# A nanobody against a DUF3223 domain-containing protein

The starting design is a 116-residue nanobody that sits against a patch of helix, loop and strand on a DUF3223 domain-containing protein from Pseudomonadota. The structures and effects described here are computational: a prediction, not an experiment, decides each outcome.

Target sequence: MAKAQPIEIAGHEFARKADALAFMKVMLNRYRPGDIVSTVDGAFLVEALKRHPDATSKIGPGVRNFEVRSADYGTQCFWILRTDGSEERFSYKKCV

Starting design: EVKLVESGGGLVQPGGSLRLSCAASGSLSSFGLVGWYRQTPGKQRDLVADILRGGLAAYGDSVKGRFTISRDNTKNTVYLQMNSLKPEDTAVYYCYGFIRGHGDYWGQGTQVTVSS

The two are predicted to dock like this:
Amino acid sequence: MAKAQPIEIAGHEFARKADALAFMKVMLNRYRPGDIVSTVDGAFLVEALKRHPDATSKIGPGVRNFEVRSADYGTQCFWILRTDGSEERFSYKKCV
Amino acid sequence: EVKLVESGGGLVQPGGSLRLSCAASGSLSSFGLVGWYRQTPGKQRDLVADILRGGLAAYGDSVKGRFTISRDNTKNTVYLQMNSLKPEDTAVYYCYGFIRGHGDYWGQGTQVTVSS
């Protein structure tokens, strides 16, 4: 019988994957489309992004900041603003 | 052409208060995020607080409950109200802003010294 493994991201400890997902969902929902993500939340997201299966390509030359943008059907998602001016969406769900 | 200029720094006793101001030469509403960092000699600049265009604020752990950031877009000014000051708050305080597509903007800094 497998036991849940805790997850640590940016100094936050989560007992289960579902706890980390809920934390990031609450974080996302503090923003509206067009908002720049705060420096505190951005620091967390940099560490979360390193866990993404495509982390190398998503990060690219480096993360400058994050933004929240509209997604389909009135939802929203995080976007990476890279140091070279390029941009890309990522799913926080894939970061856990 | 956008510049950030800090004012309001100075010497204050422990337990005292100061209010820092940061005047933007252009429209403050162009900044998606504005805030304050501080730096002591030999260390990196640390986040003190930032505030989004829509008013959502975040604070560094060491200043939560003591400092309040606000922005007044009609006066193009960002404020940092610093209460219950401690010697550990002694630093150069820098105004910071980010404009999407244009990058980071830094002020020249203002010294805050908390000492008996």

Numbering is sequential along each chain, without an antibody scheme. In the binder's CDR1, Leu33 rests on target Ile36 and Ser38. Framework Leu47 packs against target Thr39, to which CDR2's Asp50 hydrogen-bonds. Also in CDR2, Leu52 meets target Tyr31 and Asp35, Leu56 meets target Arg30 and Tyr31, and Ala58 meets target Val40. From CDR3, Phe98 lies on target Ile36, Arg64, Asn65 and Leu81, while Arg100 forms salt bridges with target Glu67 and Glu87.

Each step makes replacements in the template, the best design so far, and is judged against it.

## Step 1: glycine 32 to arginine

Binder Gly32, in CDR1, only grazes target Ile36. Against the target, replacing it with arginine makes for a much worse predicted binder. No reliable pose emerges, and the template stays. The loop may depend on glycine's small size or backbone freedom.

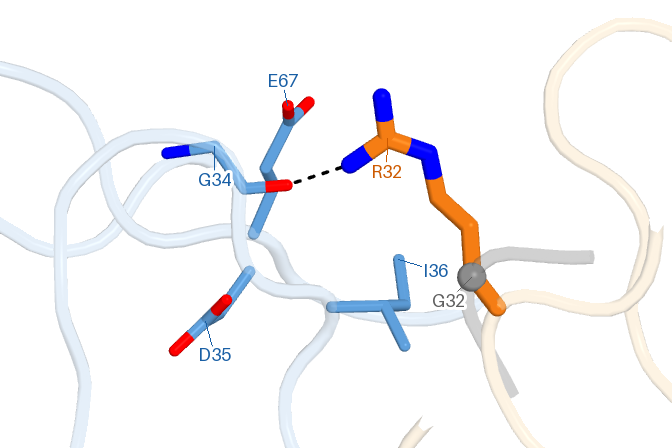
Glycine 32 to arginine near target Asp35, Ile36 and Glu67, with the old side chain gray, the new one orange and target residues blue. The close-ups each come from a single predicted structure, whose polar contacts are dashed; only those that persist from model to model count as bonds in the text.

## Step 2: leucine 56 to tyrosine, arginine 100 to phenylalanine

Binder Leu56 lies on target Arg30 and Tyr31, and binder Arg100 pairs with target Glu67 and Glu87. Our model suggests that tyrosine at 56 with phenylalanine at 100 severely hinders recognition of the target. The complex is uncertain, and both are dropped. Phenylalanine cannot form salt bridges, a plausible cost, but the two effects cannot be separated.

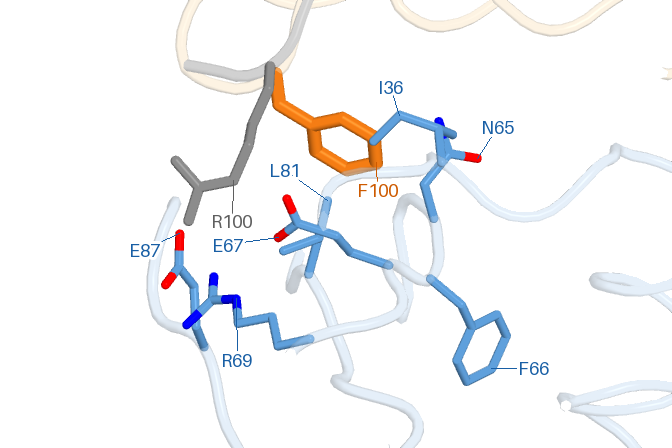
Arginine 100 to phenylalanine, overlaid on the template's pose near target Glu67, Arg69 and Glu87.

## Step 3: glycine 54 to serine, arginine 100 to lysine

Binder Gly54, in CDR2, has no lasting target contact. Binder Arg100 bridges to target Glu67 and Glu87, close to the like charge of target Arg69. Once serine 54 and lysine 100 are introduced, the binder is predicted to become tighter, and this variant becomes the template.

Lys100 keeps the bridge to target Glu67 alone and remains near Arg69. Ser54 finds no steady partner, and binder Leu52 loses touch with target Asp35. These contacts do not explain the gain, and neither replacement can claim it alone.

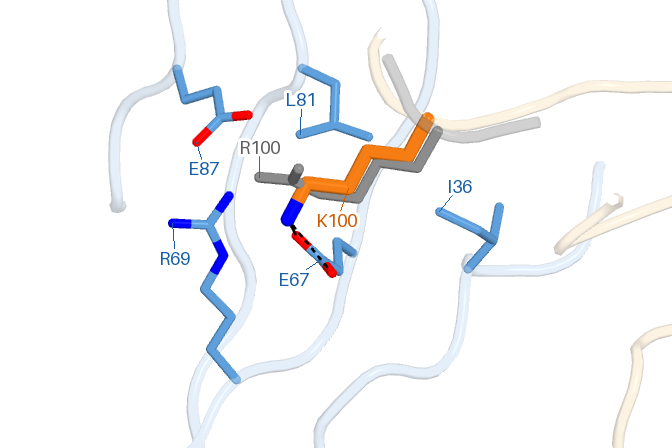
Arginine 100 to lysine beside target Glu67, Arg69, Leu81 and Glu87.

## Step 4: glycine 32 to serine

Binder Gly32 lies at the fringe of target Ile36. When serine is introduced here, the modelled complex is far weaker, with no dependable pose, so glycine stays. Serine is small, which suggests that backbone shape matters more than bulk: glycine can adopt angles that strain other residues.

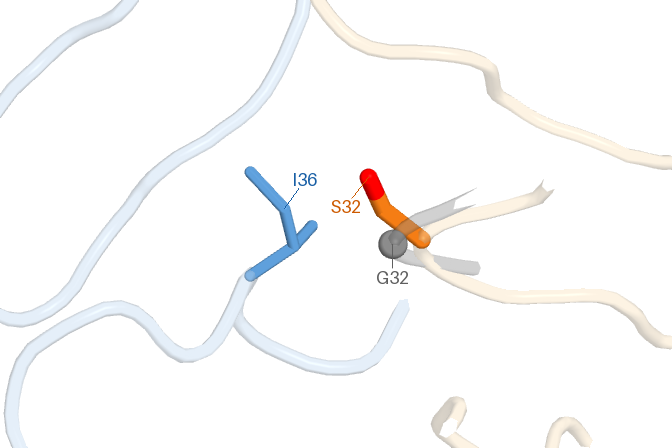
Glycine 32 to serine beside target Ile36.

## Step 5: leucine 33 to histidine

Binder Leu33 covers Ile36 and Ser38 in a target loop. With histidine in its place, predicted binding suffers, and the template is retained. His33 still reaches target Ile36 but loses Ser38, which binder Leu52 now touches. A flat, polar ring probably suits this partly hydrophobic surface less well than leucine does.

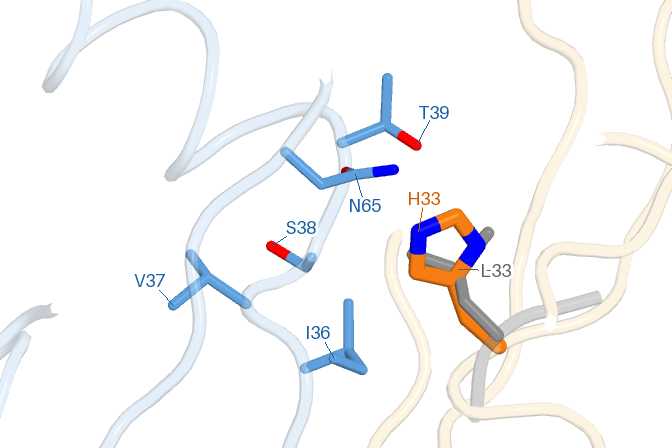
Leucine 33 to histidine near target Ile36, Val37 and Ser38.

## Step 6: leucine 52 to tyrosine, glycine 103 to aspartate

In the template, Leu52 packs against target Tyr31 and Ile36, while Gly103 in CDR3 brushes target Arg64. With tyrosine at 52 and aspartate at 103, predicted affinity falls sharply. No convincing complex forms, and neither is kept. The ring may crowd the target loop, or losing glycine may distort CDR3.

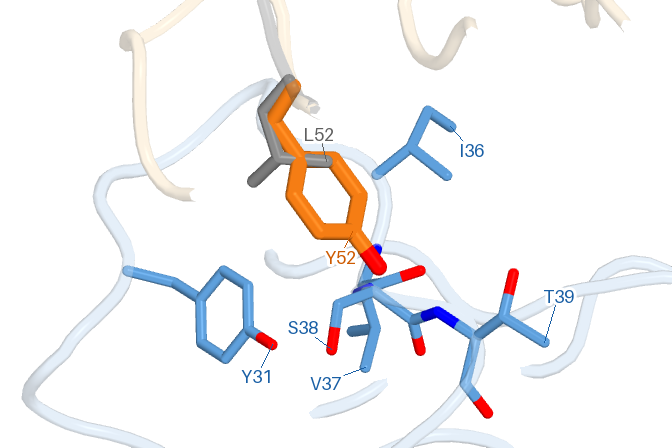
Leucine 52 to tyrosine, overlaid on the template's pose near target Tyr31, Ile36 and Ser38.

## Step 7: glycine 32 to proline

Proline would stiffen the loop where binder Gly32 skims target Ile36. This replacement makes for a worse predicted binder and is set aside. Pro32 does pack on target Ile36, and binder Lys100 gains a bridge to target Glu87, but binder Leu33 leaves target Ser38. The loop seems to sit best with glycine, though why proline costs less than serine is unclear.

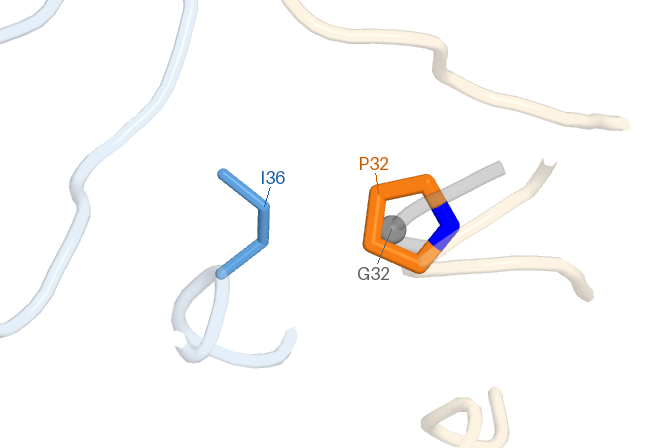
Glycine 32 to proline beside target Ile36.

## Step 8: alanine 58 to asparagine

Binder Ala58, in CDR2, touches Val40 on a target helix. Our model suggests that asparagine here hinders recognition of the target, so the template stands. Asn58 lies against target Ser38 instead of Val40. There may be too little room for the larger, polar side chain.

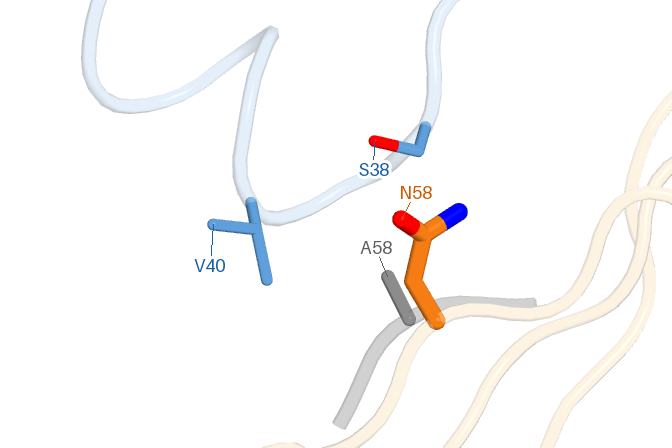
Alanine 58 to asparagine near target Ser38 and Val40.

## Step 9: leucine 33 to methionine, phenylalanine 98 to leucine

Binder Leu33 and Phe98 share target Ile36, with Leu33 also reaching target Ser38 and Phe98 spanning target Arg64, Asn65 and Leu81. Once methionine 33 and leucine 98 are introduced, the binder is expected to be much weaker. Its placement is unresolved, and both are discarded. Hydrophobicity alone appears insufficient, although either change of shape could be responsible.

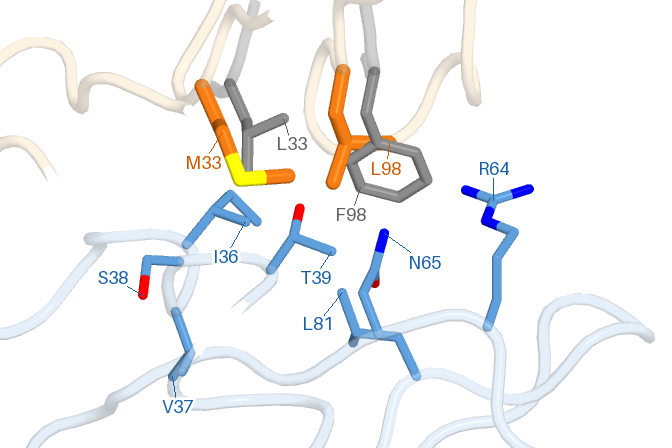
Phenylalanine 98 to leucine and leucine 33 to methionine around target Ile36, Ser38, Arg64 and Leu81.

## Step 10: lysine 100 to tyrosine

Binder Lys100 packs on target Glu67 and forms a salt bridge with it. When tyrosine is introduced, the computed complex is far weaker and has no trustworthy pose. Lysine stays. This replacement, made alone, suggests that a neutral ring cannot stand in for the positive charge.

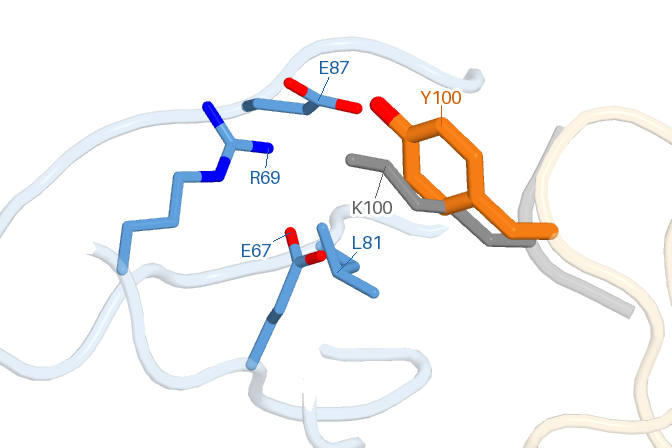
Lysine 100 to tyrosine, overlaid on the template's pose near target Glu67, Arg69 and Glu87.

## Step 11: phenylalanine 98 to tyrosine

Binder Phe98 lies across target Ile36, Arg64, Asn65 and Leu81. With tyrosine there, predicted binding is essentially unaffected, and the template keeps phenylalanine. Tyr98 has the same neighbors, and binder Lys100 picks up target Glu87. The ring probably does the work, with the hydroxyl merely tolerated.

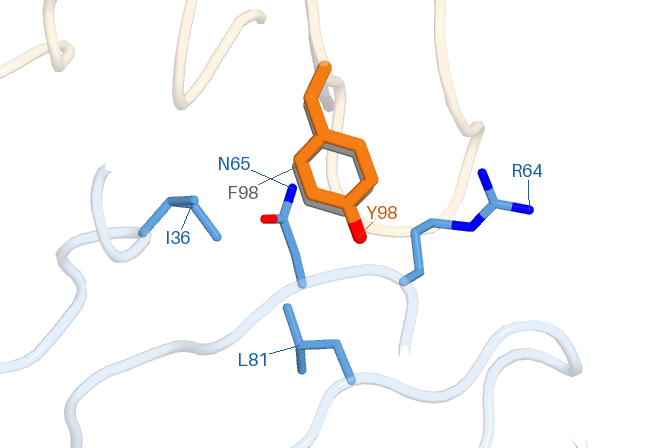
Phenylalanine 98 to tyrosine among target Ile36, Arg64, Asn65 and Leu81.

## Step 12: leucine 33 to tryptophan, tyrosine 59 to isoleucine

Binder Leu33 sits on target Ile36 and Ser38, whereas binder Tyr59, in CDR2, hardly reaches target Val40. With tryptophan at 33 and isoleucine at 59, expected affinity decreases steeply. No clear pose remains, and the pair is dropped. Tryptophan may overfill leucine's space, but losing Tyr59 could also unsettle the nanobody.

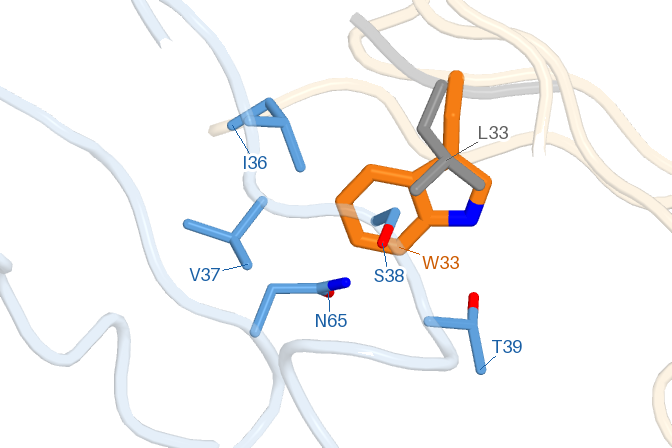
Leucine 33 to tryptophan, overlaid on the template's pose near target Ile36, Ser38 and Asn65.

## Step 13: lysine 100 to glutamate

Binder Lys100 pairs with target Glu67 while lying near target Arg69. Reversing its charge with glutamate makes for a far worse predicted binder, which cannot be placed reliably. The template is unchanged. Repulsion from target Glu67 and Glu87 probably outweighs any attraction to Arg69.

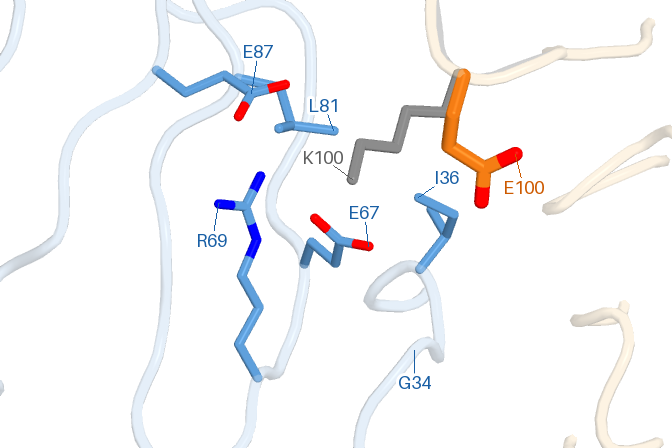
Lysine 100 to glutamate, overlaid on the template's pose near target Glu67, Arg69 and Glu87.

## Step 14: leucine 52 to serine

Binder Leu52 rests on target Tyr31 and Ile36. Our model suggests that serine here enhances recognition of the target, and the variant becomes the template.

Ser52 lies against target Asp35. Binder Ser54, carried since step 3, now hydrogen-bonds to that aspartate, and binder Leu56 gains steady contact with target Arg30. The smaller side chain probably lets CDR2 settle closer, bringing a hydroxyl within reach of the carboxylate.

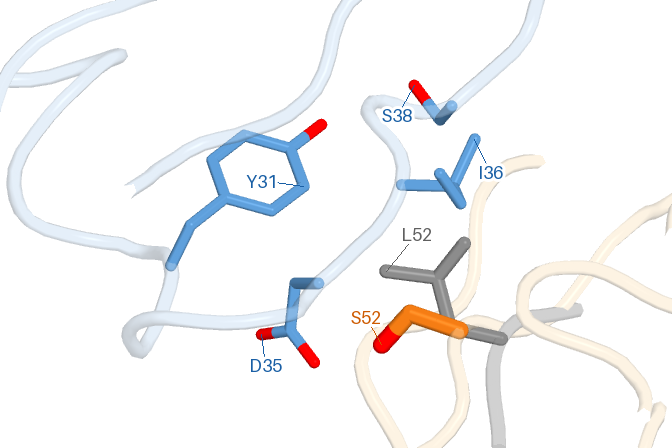
Leucine 52 to serine near target Tyr31, Asp35, Ile36 and Ser38.

## Step 15: leucine 56 to glycine

Binder Leu56 packs against target Arg30 and Tyr31. Once glycine is introduced, the binder is predicted to become much weaker, so leucine stays. Gly56 holds no steady contact, and a new hydrogen bond from binder Arg53 to the backbone of target Gly34 does not compensate. The lost nonpolar packing is the likely cause.

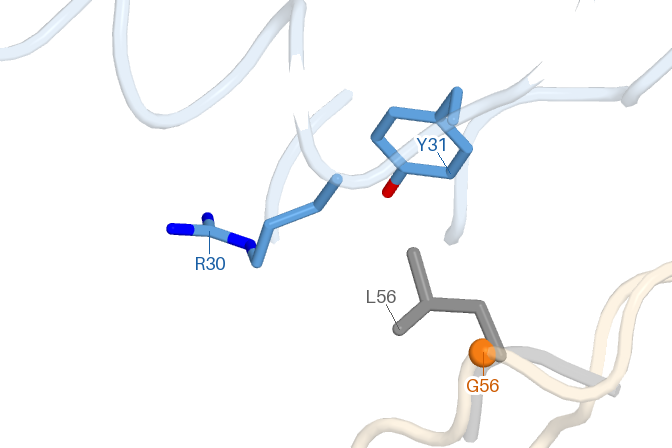
Leucine 56 to glycine beside target Arg30 and Tyr31.

## Step 16: leucine 56 to isoleucine

Isoleucine shifts the branch point of binder Leu56, which lies on target Arg30 and Tyr31. When it is introduced, the modelled complex is about as tight as before, and the template keeps leucine. Ile56 touches the same target residues, suggesting that aliphatic bulk matters more than exact branching.

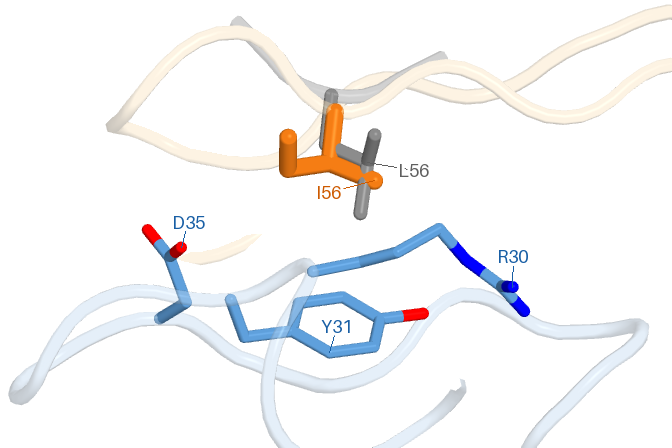
Leucine 56 to isoleucine near target Arg30, Tyr31 and Asp35.

## Step 17: aspartate 50 to phenylalanine

Binder Asp50 packs on target Ser38 and hydrogen-bonds to both the backbone and side chain of target Thr39. With phenylalanine in its place, predicted binding suffers badly. The pose becomes uncertain, and aspartate is retained. The ring cannot accept those hydrogen bonds and probably crowds the start of the target helix.

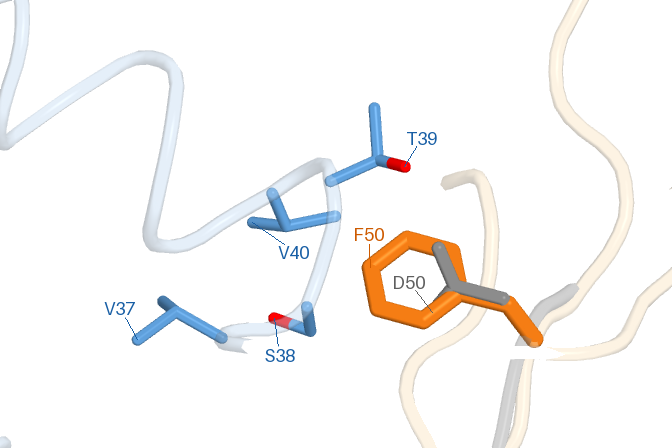
Aspartate 50 to phenylalanine, overlaid on the template's pose near target Ser38, Thr39 and Val40.

## Step 18: alanine 58 to glycine

Binder Ala58 presents its methyl group to target Val40. With glycine instead, predicted affinity increases, and the replacement is kept. Gly58 has no steady target contact, so direct packing does not explain the gain. Together with the asparagine result, it suggests that less bulk here lets the surrounding residues seat better.

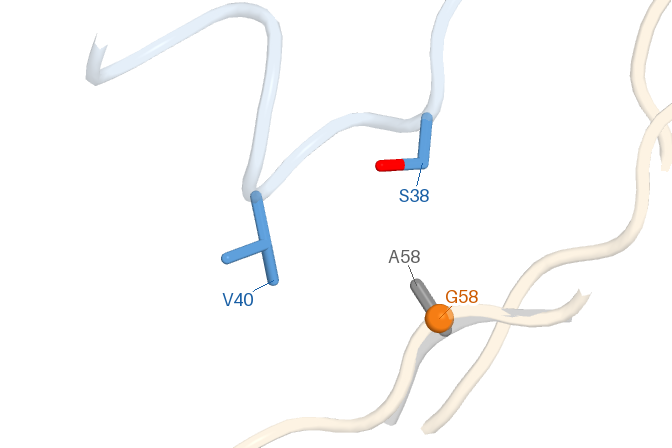
Alanine 58 to glycine near target Ser38 and Val40.

## The resulting design

The best design comes from step 18 and carries leucine 52 to serine, glycine 54 to serine, alanine 58 to glycine and arginine 100 to lysine. It is predicted to bind far better than the start, with a confidently modelled interface.

Final design: EVKLVESGGGLVQPGGSLRLSCAASGSLSSFGLVGWYRQTPGKQRDLVADISRSGLAGYGDSVKGRFTISRDNTKNTVYLQMNSLKPEDTAVYYCYGFIKGHGDYWGQGTQVTVSS

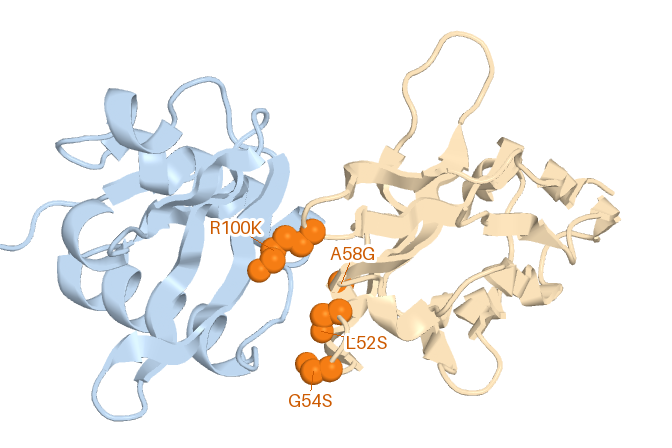
The whole final complex, with the target pale blue, the binder pale orange and side chains that differ from the start as orange spheres.

## What the target wants from a binder

The predictions favor polar partners for target Thr39 and Asp35. Binder Asp50 hydrogen-bonds to Thr39, joined in the final model by framework Tyr37, while binder Leu47 packs alongside. A small serine at binder position 52 appears to let Ser54 bond to target Asp35 and rest on target Arg32.

Nonpolar packing calls for particular shapes: leucine at binder position 33 against target Ile36, leucine or isoleucine at 56 against target Arg30 and Tyr31, and phenylalanine or tyrosine at 98 across target Ile36, Arg64, Asn65 and Leu81. Binder position 100 needs a positive side chain, lysine or arginine, facing target Glu67. Binder Asp104 adds a salt bridge to target Arg64, though no step tests it.

The predictions also favor glycine at binder positions 32 and 58. They argue against a ring at 50, histidine at 33, removing the side chain at 56, and an aromatic or acidic residue at 100. At 52 and 58, where the binder already touches the target, they favor trimming the side chain.